The target is urease accessory protein UreE from Cyanophyceae.

Target sequence: MNLVAHTRLNPAPDQAPSLFLSLTATERTKSRHWFVTTTGERVFLQLPRGTVLRDGDLLQAEPEATVAEPPIAPILLGIQAQAEPVLTITAPTALELLQAAYHLGNRHVPLQIQPTYLRISPDPVLEKLLHQRGLTVELGSHPFQPELGAYHSGHDHHQP

Starting minibinder sequence: SKARSKAIRRHLALARILYNAIRNLVRKGLLTKRQKRNYRGQTRAYIRRLRAWYKKNKKKMTKQDKKDFRAYIKVLRLQIKVLKQ

The two are predicted to dock like this:
Amino acid sequence: MNLVAHTRLNPAPDQAPSLFLSLTATERTKSRHWFVTTTGERVFLQLPRGTVLRDGDLLQAEPEATVAEPPIAPILLGIQAQAEPVLTITAPTALELLQAAYHLGNRHVPLQIQPTYLRISPDPVLEKLLHQRGLTVELGSHPFQPELGAYHSGHDHHQP
Amino acid sequence: SKARSKAIRRHLALARILYNAIRNLVRKGLLTKRQKRNYRGQTRAYIRRLRAWYKKNKKKMTKQDKKDFRAYIKVLRLQIKVLKQ
Repeated sequence: MNLVAHTRLNPAPDQAPSLFLSLTATERTKSRHWFVTTTGERVFLQLPRGTVLRDGDLLQAEPEATVAEPPIAPILLGIQAQAEPVLTITAPTALELLQAAYHLGNRHVPLQIQPTYLRISPDPVLEKLLHQRGLTVELGSHPFQPELGAYHSGHDHHQP
Repeated sequence: SKARSKAIRRHLALARILYNAIRNLVRKGLLTKRQKRNYRGQTRAYIRRLRAWYKKNKKKMTKQDKKDFRAYIKVLRLQIKVLKQ
């Protein structure tokens, strides 16, 4: 079964997806791509270029359009952040964690920021550097949702 | 027509997929009471649209098309029943 998704929906608490795409952080940046749902349905995402999907996003999906069909059933497709290898970074103080976030951001590292920890994709060089700064670094399998790039961090495409 | 018969069978296959997905969510306790109520209402409204379409198109449908359409409605009714848990 081939489906197409053109539209990201506004959140509504009474709506729930019936089908799901379990996607890594990198996969969620691919706004025009074929994926397979957790139950095996093929879905082509045809979203505006530059769309970055987040855990819990809802998409409206539909089967391939044909003339003289019965009315199309609404299909809600949910985005799930797939658990993937990540380094979880903690520090003895909040200030040390904030300083780590600043240094990782300055190096253009995709970074998930939380009040008590940071996460990055596994990188042996960064892991060593973080240990040298006295930070705790633990490899694990978790959903990864890095911050969108800041305009001032060097990956902003609005620069002249 | 062949296009109509193909569309009916495709919709039936999709309905079975969605029924199984929704049943699994209910069994796992992953739908709220509000979400189940909304799904039931949407499913009932969709059945009404399908029946109106059927009335308008039934003279153009084969015997097998009508059988497949009745199976389609049955799956949607089962979906409502599961959402009542």

All structures here are models, and each swap's effect on binding is computed rather than measured.

## Step 1: positions 11 and 79

Q: The binder's His11, on helix 1, rests against target Pro70, while Gln79, on helix 3, makes no lasting contact with the target. What does His11Val + Gln79Arg do?

A: The pair is predicted to strengthen binding, and this design becomes the incumbent, the best so far. Val11 touches target Pro70 and Ile72, binder Ile8 now reaches Pro70, and Arg79 stays off the interface. A smaller side chain at 11 may fit this nonpolar loop better, though neither swap is tested alone.

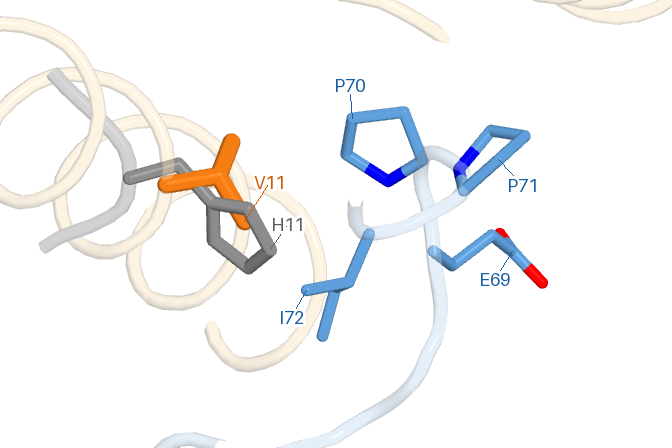
His11Val beside target Pro70 and Ile72, with the old side chain gray, the new one orange and target residues blue, as in every close-up. Throughout, dashed lines are the polar contacts of just the one model drawn; a bond that most other predictions lack is treated as absent in the text.

## Step 2: positions 21 and 39

Q: Binder Ala21 grazes target Ser18 and Leu19. Tyr39, on helix 2, lies against target Ala16 and hydrogen-bonds to its backbone. How does Ala21Thr + Tyr39Glu fare?

A: It is computed to be unfavorable, so the incumbent stays. Thr21 hydrogen-bonds to the backbone of target Ser18 and touches Phe20, but Glu39 loses hold of the target. Uncovering Ala16 may cost more than the threonine adds.

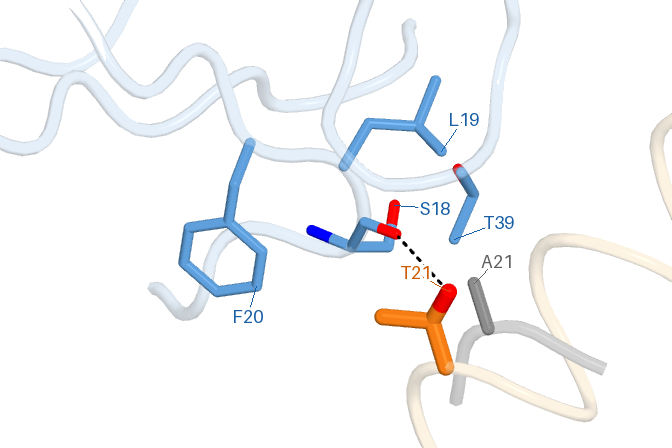
Ala21Thr with target Ser18, Leu19 and Phe20.

## Step 3: position 53

Q: Binder Trp53, on helix 2, covers target Glu69, Pro70 and Pro71. What follows from Trp53Tyr?

A: The swap is predicted to be neutral and is not kept. Tyr53 covers the same residues, and binder Phe69 now touches target Pro70. Proline rings stack well against aromatic faces, which either side chain can presumably supply.

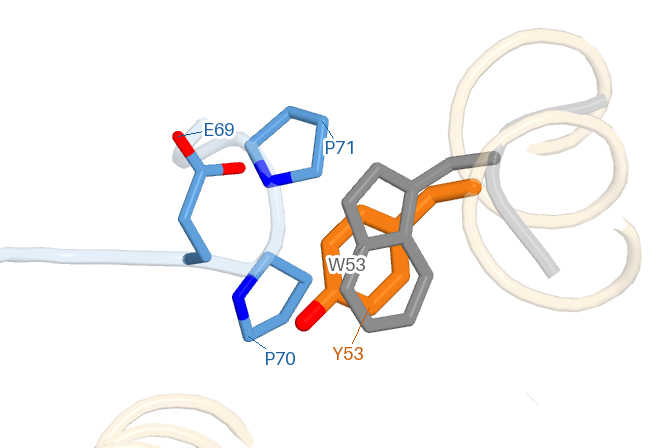
Trp53Tyr with target Glu69, Pro70 and Pro71.

## Step 4: positions 35 and 53

Q: Binder Gln35, on helix 2, lies along target Asp14, Gln15 and Ala16 and hydrogen-bonds to the Gln15 backbone. Trp53 covers the target's Glu69 to Pro71. What is the effect of Gln35Met + Trp53Phe?

A: The result is a predicted loss, and both swaps are dropped. Phe53 preserves the tryptophan's contacts. Met35 still touches Asp14 and Ala16 but gives up Gln15 and the hydrogen bond. That makes position 35 the likelier cause, since methionine has no amide to offer the backbone.

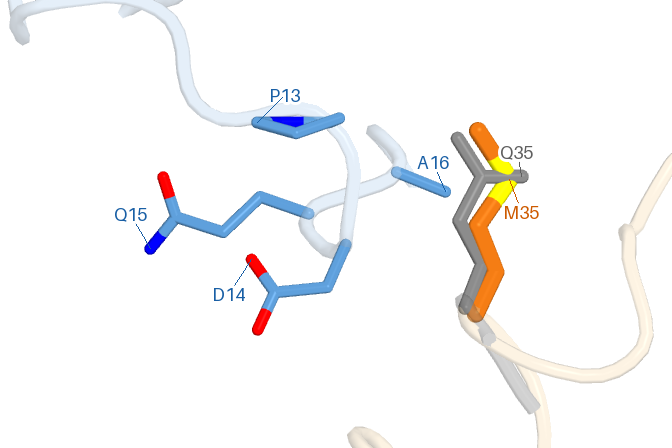
Gln35Met with target Asp14, Gln15 and Ala16.

## Step 5: positions 17 and 35

Q: Binder Ile17, on helix 1, leans on target Glu41, and Gln35 holds the target loop from Asp14 to Ala16. What happens with Ile17Tyr + Gln35Asp?

A: The pair is predicted to weaken binding severely and is discarded. The model finds no reliable placement for the binder, so new contacts cannot be read. Aspartate is shorter than glutamine and would bring negative charge near target Asp14, while tyrosine may be too bulky at 17. Either could be responsible.

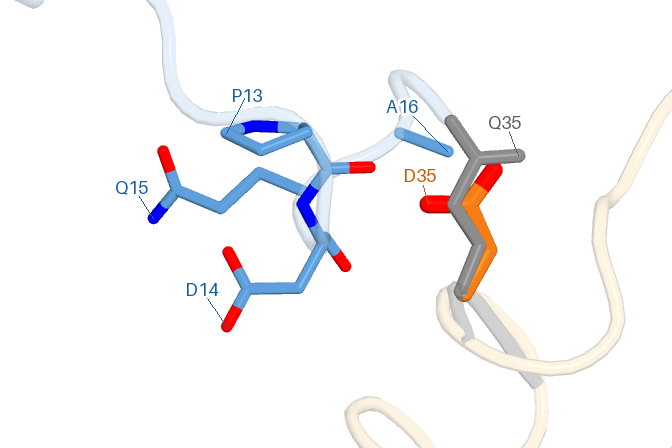
Gln35Asp, overlaid on the earlier design's pose, with target Asp14, Gln15 and Ala16.

## Step 6: positions 14 and 39

Q: Binder Leu14, on helix 1, contacts target Ile75, and Tyr39 touches and hydrogen-bonds to target Ala16. Where does Leu14Ala + Tyr39Leu lead?

A: It leads to a large predicted loss, with no dependable bound arrangement, and the incumbent stands. Alanine probably leaves a gap beside Ile75, and branched leucine may fit poorly against Ala16. Their separate effects are unknown.

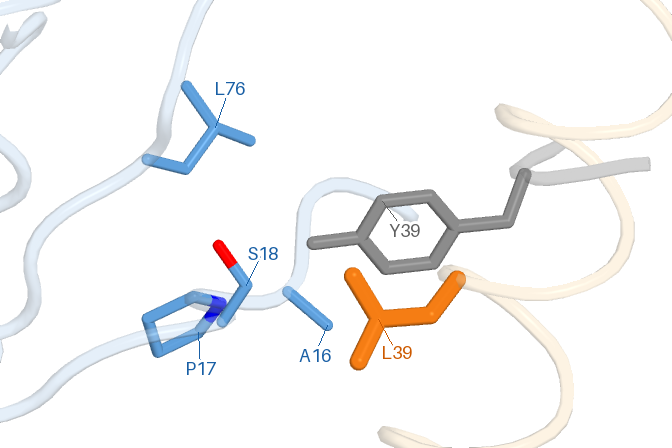
Tyr39Leu with target Ala16, Pro17 and Ser18.

## Step 7: positions 18 and 35

Q: Binder Leu18, on helix 1, nestles against target Leu19 and Ile75, while Gln35 bonds to the backbone of target Gln15. How does Leu18Glu + Gln35Met compare?

A: It is predicted to impair binding greatly and is set aside. Glu18 hydrogen-bonds to target Ser18 but abandons Leu19 and Ile75, and Met35 again lacks the bond to Gln15. The loss exceeds that of step 4, which also contains Met35, suggesting that a charge suits this hydrophobic patch poorly.

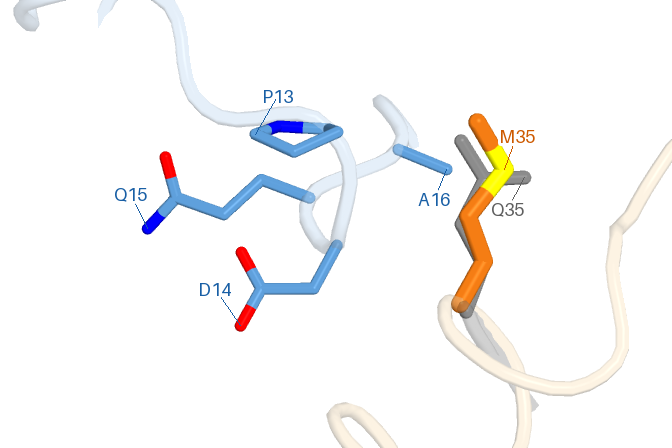
Gln35Met with target Pro13 through Ala16.

## Step 8: position 35

Q: Binder Gln35 sits against target Asp14, Gln15 and Ala16, with its hydrogen bond to the Gln15 backbone. What does Gln35Tyr do alone?

A: This swap is computed to be strongly unfavorable and is not adopted. The binder no longer has a well-defined position on the target. With nothing else changed, the loss belongs to position 35, where a rigid ring probably cannot reproduce the fit and hydrogen bond of a slender amide.

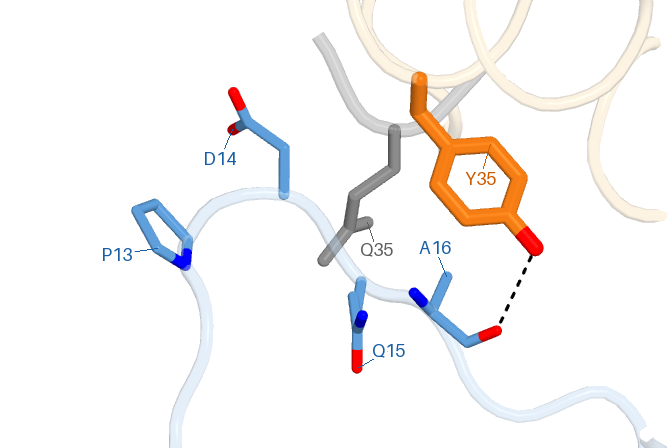
Gln35Tyr with target Asp14, Gln15 and Ala16.

## Step 9: position 46

Q: Binder Tyr46, on helix 2, contacts target Pro71, Ile72 and Ala73 and hydrogen-bonds to the backbones of Pro71 and Ala73. What comes of Tyr46His?

A: A predicted gain follows, making this design the incumbent. His46 touches the same residues without the hydrogen bonds, so those bonds appear dispensable. The smaller ring may sit more comfortably against the loop, but the contacts do not explain the improvement.

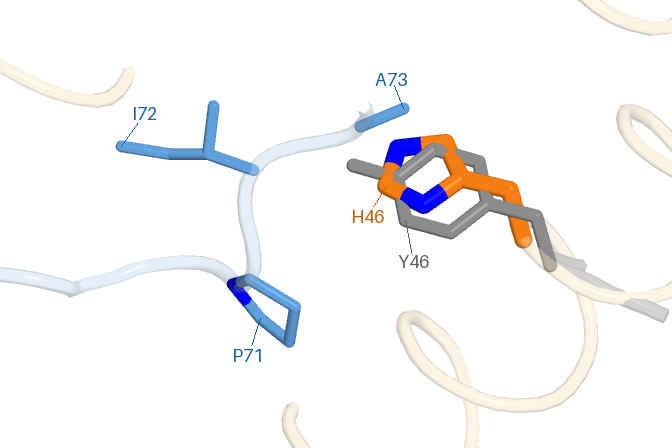
Tyr46His with target Pro71, Ile72 and Ala73.

## Step 10: position 51

Q: Binder Arg51, on helix 2, has no persistent partner on the target. What is the effect of Arg51Asn?

A: Predicted binding is essentially unchanged, and arginine stays. Asn51 is also clear of the target, which probably explains why losing the positive charge matters little.

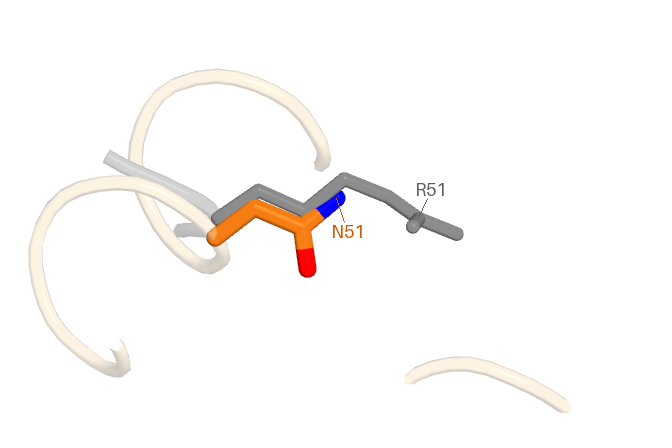
Arg51Asn, with no target residue near enough to draw.

## Step 11: positions 18 and 35

Q: Binder Leu18 meets target Leu19 and Ile75, and Gln35 lines the target's Asp14 to Ala16. How does Leu18Asp + Gln35Leu turn out?

A: The pair is predicted to be highly deleterious and is rejected. No trustworthy complex emerges. Aspartate would put a charge against hydrophobic side chains, and leucine cannot form glutamine's hydrogen bond, so both may contribute.

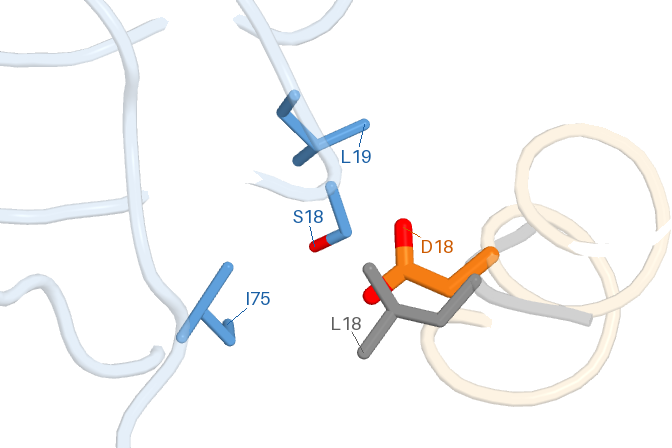
Leu18Asp, overlaid on the earlier design's pose, with target Ser18, Leu19 and Ile75.

## Step 12: positions 18 and 50

Q: Binder Leu18 touches target Leu19 and Ile75, and Leu50, on helix 2, touches target Pro71. What does Leu18Phe + Leu50Glu do?

A: Binding is predicted to weaken sharply, the binder's placement becomes uncertain, and the incumbent remains. Phenylalanine is hydrophobic but may be too large for leucine's space, while glutamate is a poor partner for a proline ring. The step cannot separate these explanations.

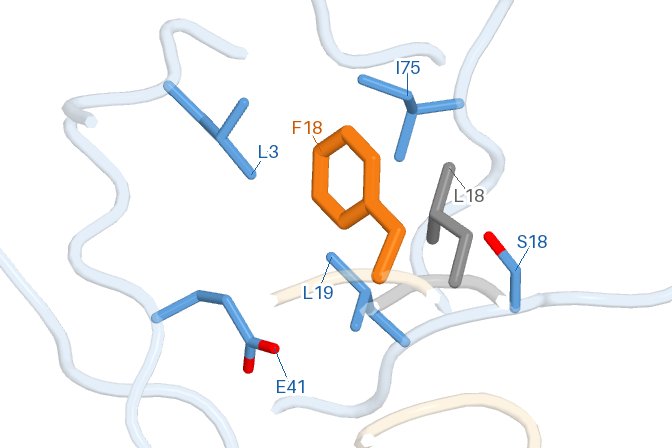
Leu18Phe with target Ser18, Leu19, Glu41 and Ile75.

## Step 13: positions 11 and 39

Q: In the incumbent, binder Val11 only brushes target Pro70. Tyr39 lies on target Ala16 and hydrogen-bonds to the backbones of Ala16 and Ser18. What results from Val11Asn + Tyr39Met?

A: The pair is predicted to improve binding and gives the new incumbent. Asn11 lightly touches target Pro70, Pro71 and Ile72, and binder Arg10 gains contact with target Pro63. Met39 stays against Ala16 without the hydrogen bonds. Its flexible, unbranched, nonpolar chain may fit where glutamate and leucine might not, but every swap at 39 comes with a partner, so credit remains uncertain.

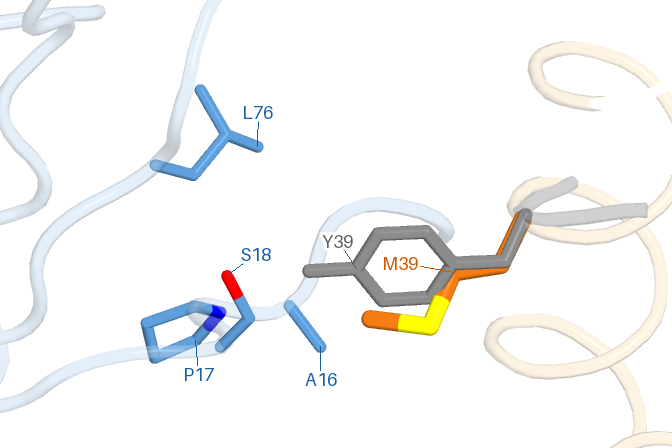
Tyr39Met with target Ala16, Pro17 and Ser18.

## Step 14: position 42

Q: Binder Gln42, on helix 2, makes only glancing contact with target Gln15. How does Gln42Leu fare?

A: It is computed to make no real difference and is not carried forward. Leu42 does not engage the target, suggesting that the original contact contributes little.

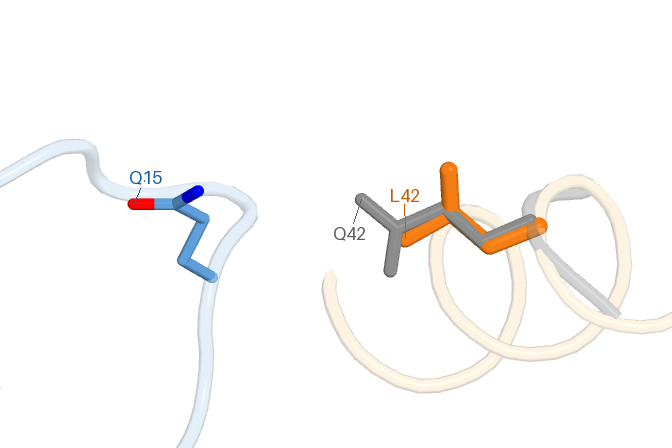
Gln42Leu with target Gln15.

## Step 15: position 50

Q: Binder Leu50 rests against target Pro71. What happens with Leu50Ile?

A: The swap is predicted to be neutral, and leucine is retained. Ile50 keeps the Pro71 contact, so a nonpolar side chain of similar size seems to serve equally well.

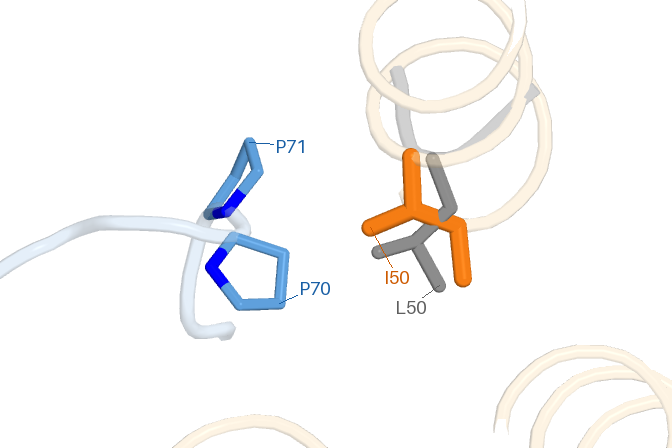
Leu50Ile with target Pro70 and Pro71.

## The final design

The best design overall comes from step 13 and differs from the start by His11Asn + Tyr39Met + Tyr46His + Gln79Arg. It is predicted to bind far more strongly than the starting design, with a confidently modelled interface.

Final sequence: SKARSKAIRRNLALARILYNAIRNLVRKGLLTKRQKRNMRGQTRAHIRRLRAWYKKNKKKMTKQDKKDFRAYIKVLRLRIKVLKQ

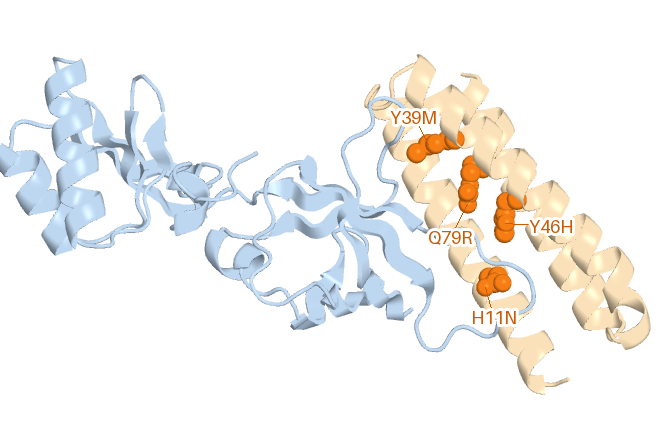
The final complex, with the target pale blue, the binder pale orange and side chains that differ from the start as orange spheres.

## What this target wants

On binder helix 1, the predictions favor medium-sized aliphatic side chains: Leu14 against target Met1, Pro63 and Ile75, Leu18 against target Leu19 and Ile75, and Ile17 beside target Glu41. The evidence comes from paired swaps. Position 11, at the edge, seems to suit residues smaller than histidine.

On helix 2, the clearest preference is for Gln35, which hydrogen-bonds to the backbone of target Gln15. Every design that replaces it is predicted to bind less well. Binder Arg34 and Asn38 meet the same loop at Asp14 but are untested, and Met39 offers nonpolar contact to target Ala16. Along the target's Glu69 to Ala73, the predictions favor histidine over tyrosine at binder position 46, leucine or isoleucine at 50, and an aromatic ring such as tryptophan or tyrosine at 53. Positions 42 and 51 tolerate the swaps tried.

The models argue against replacing Gln35 and, less directly, against shrinking Leu14, enlarging Ile17 or Leu18, or placing acidic residues at 18, 39 or 50. Close nonpolar fit appears to matter more than extra hydrogen bonds, since designs that lose them at 39 and 46 still show predicted gains.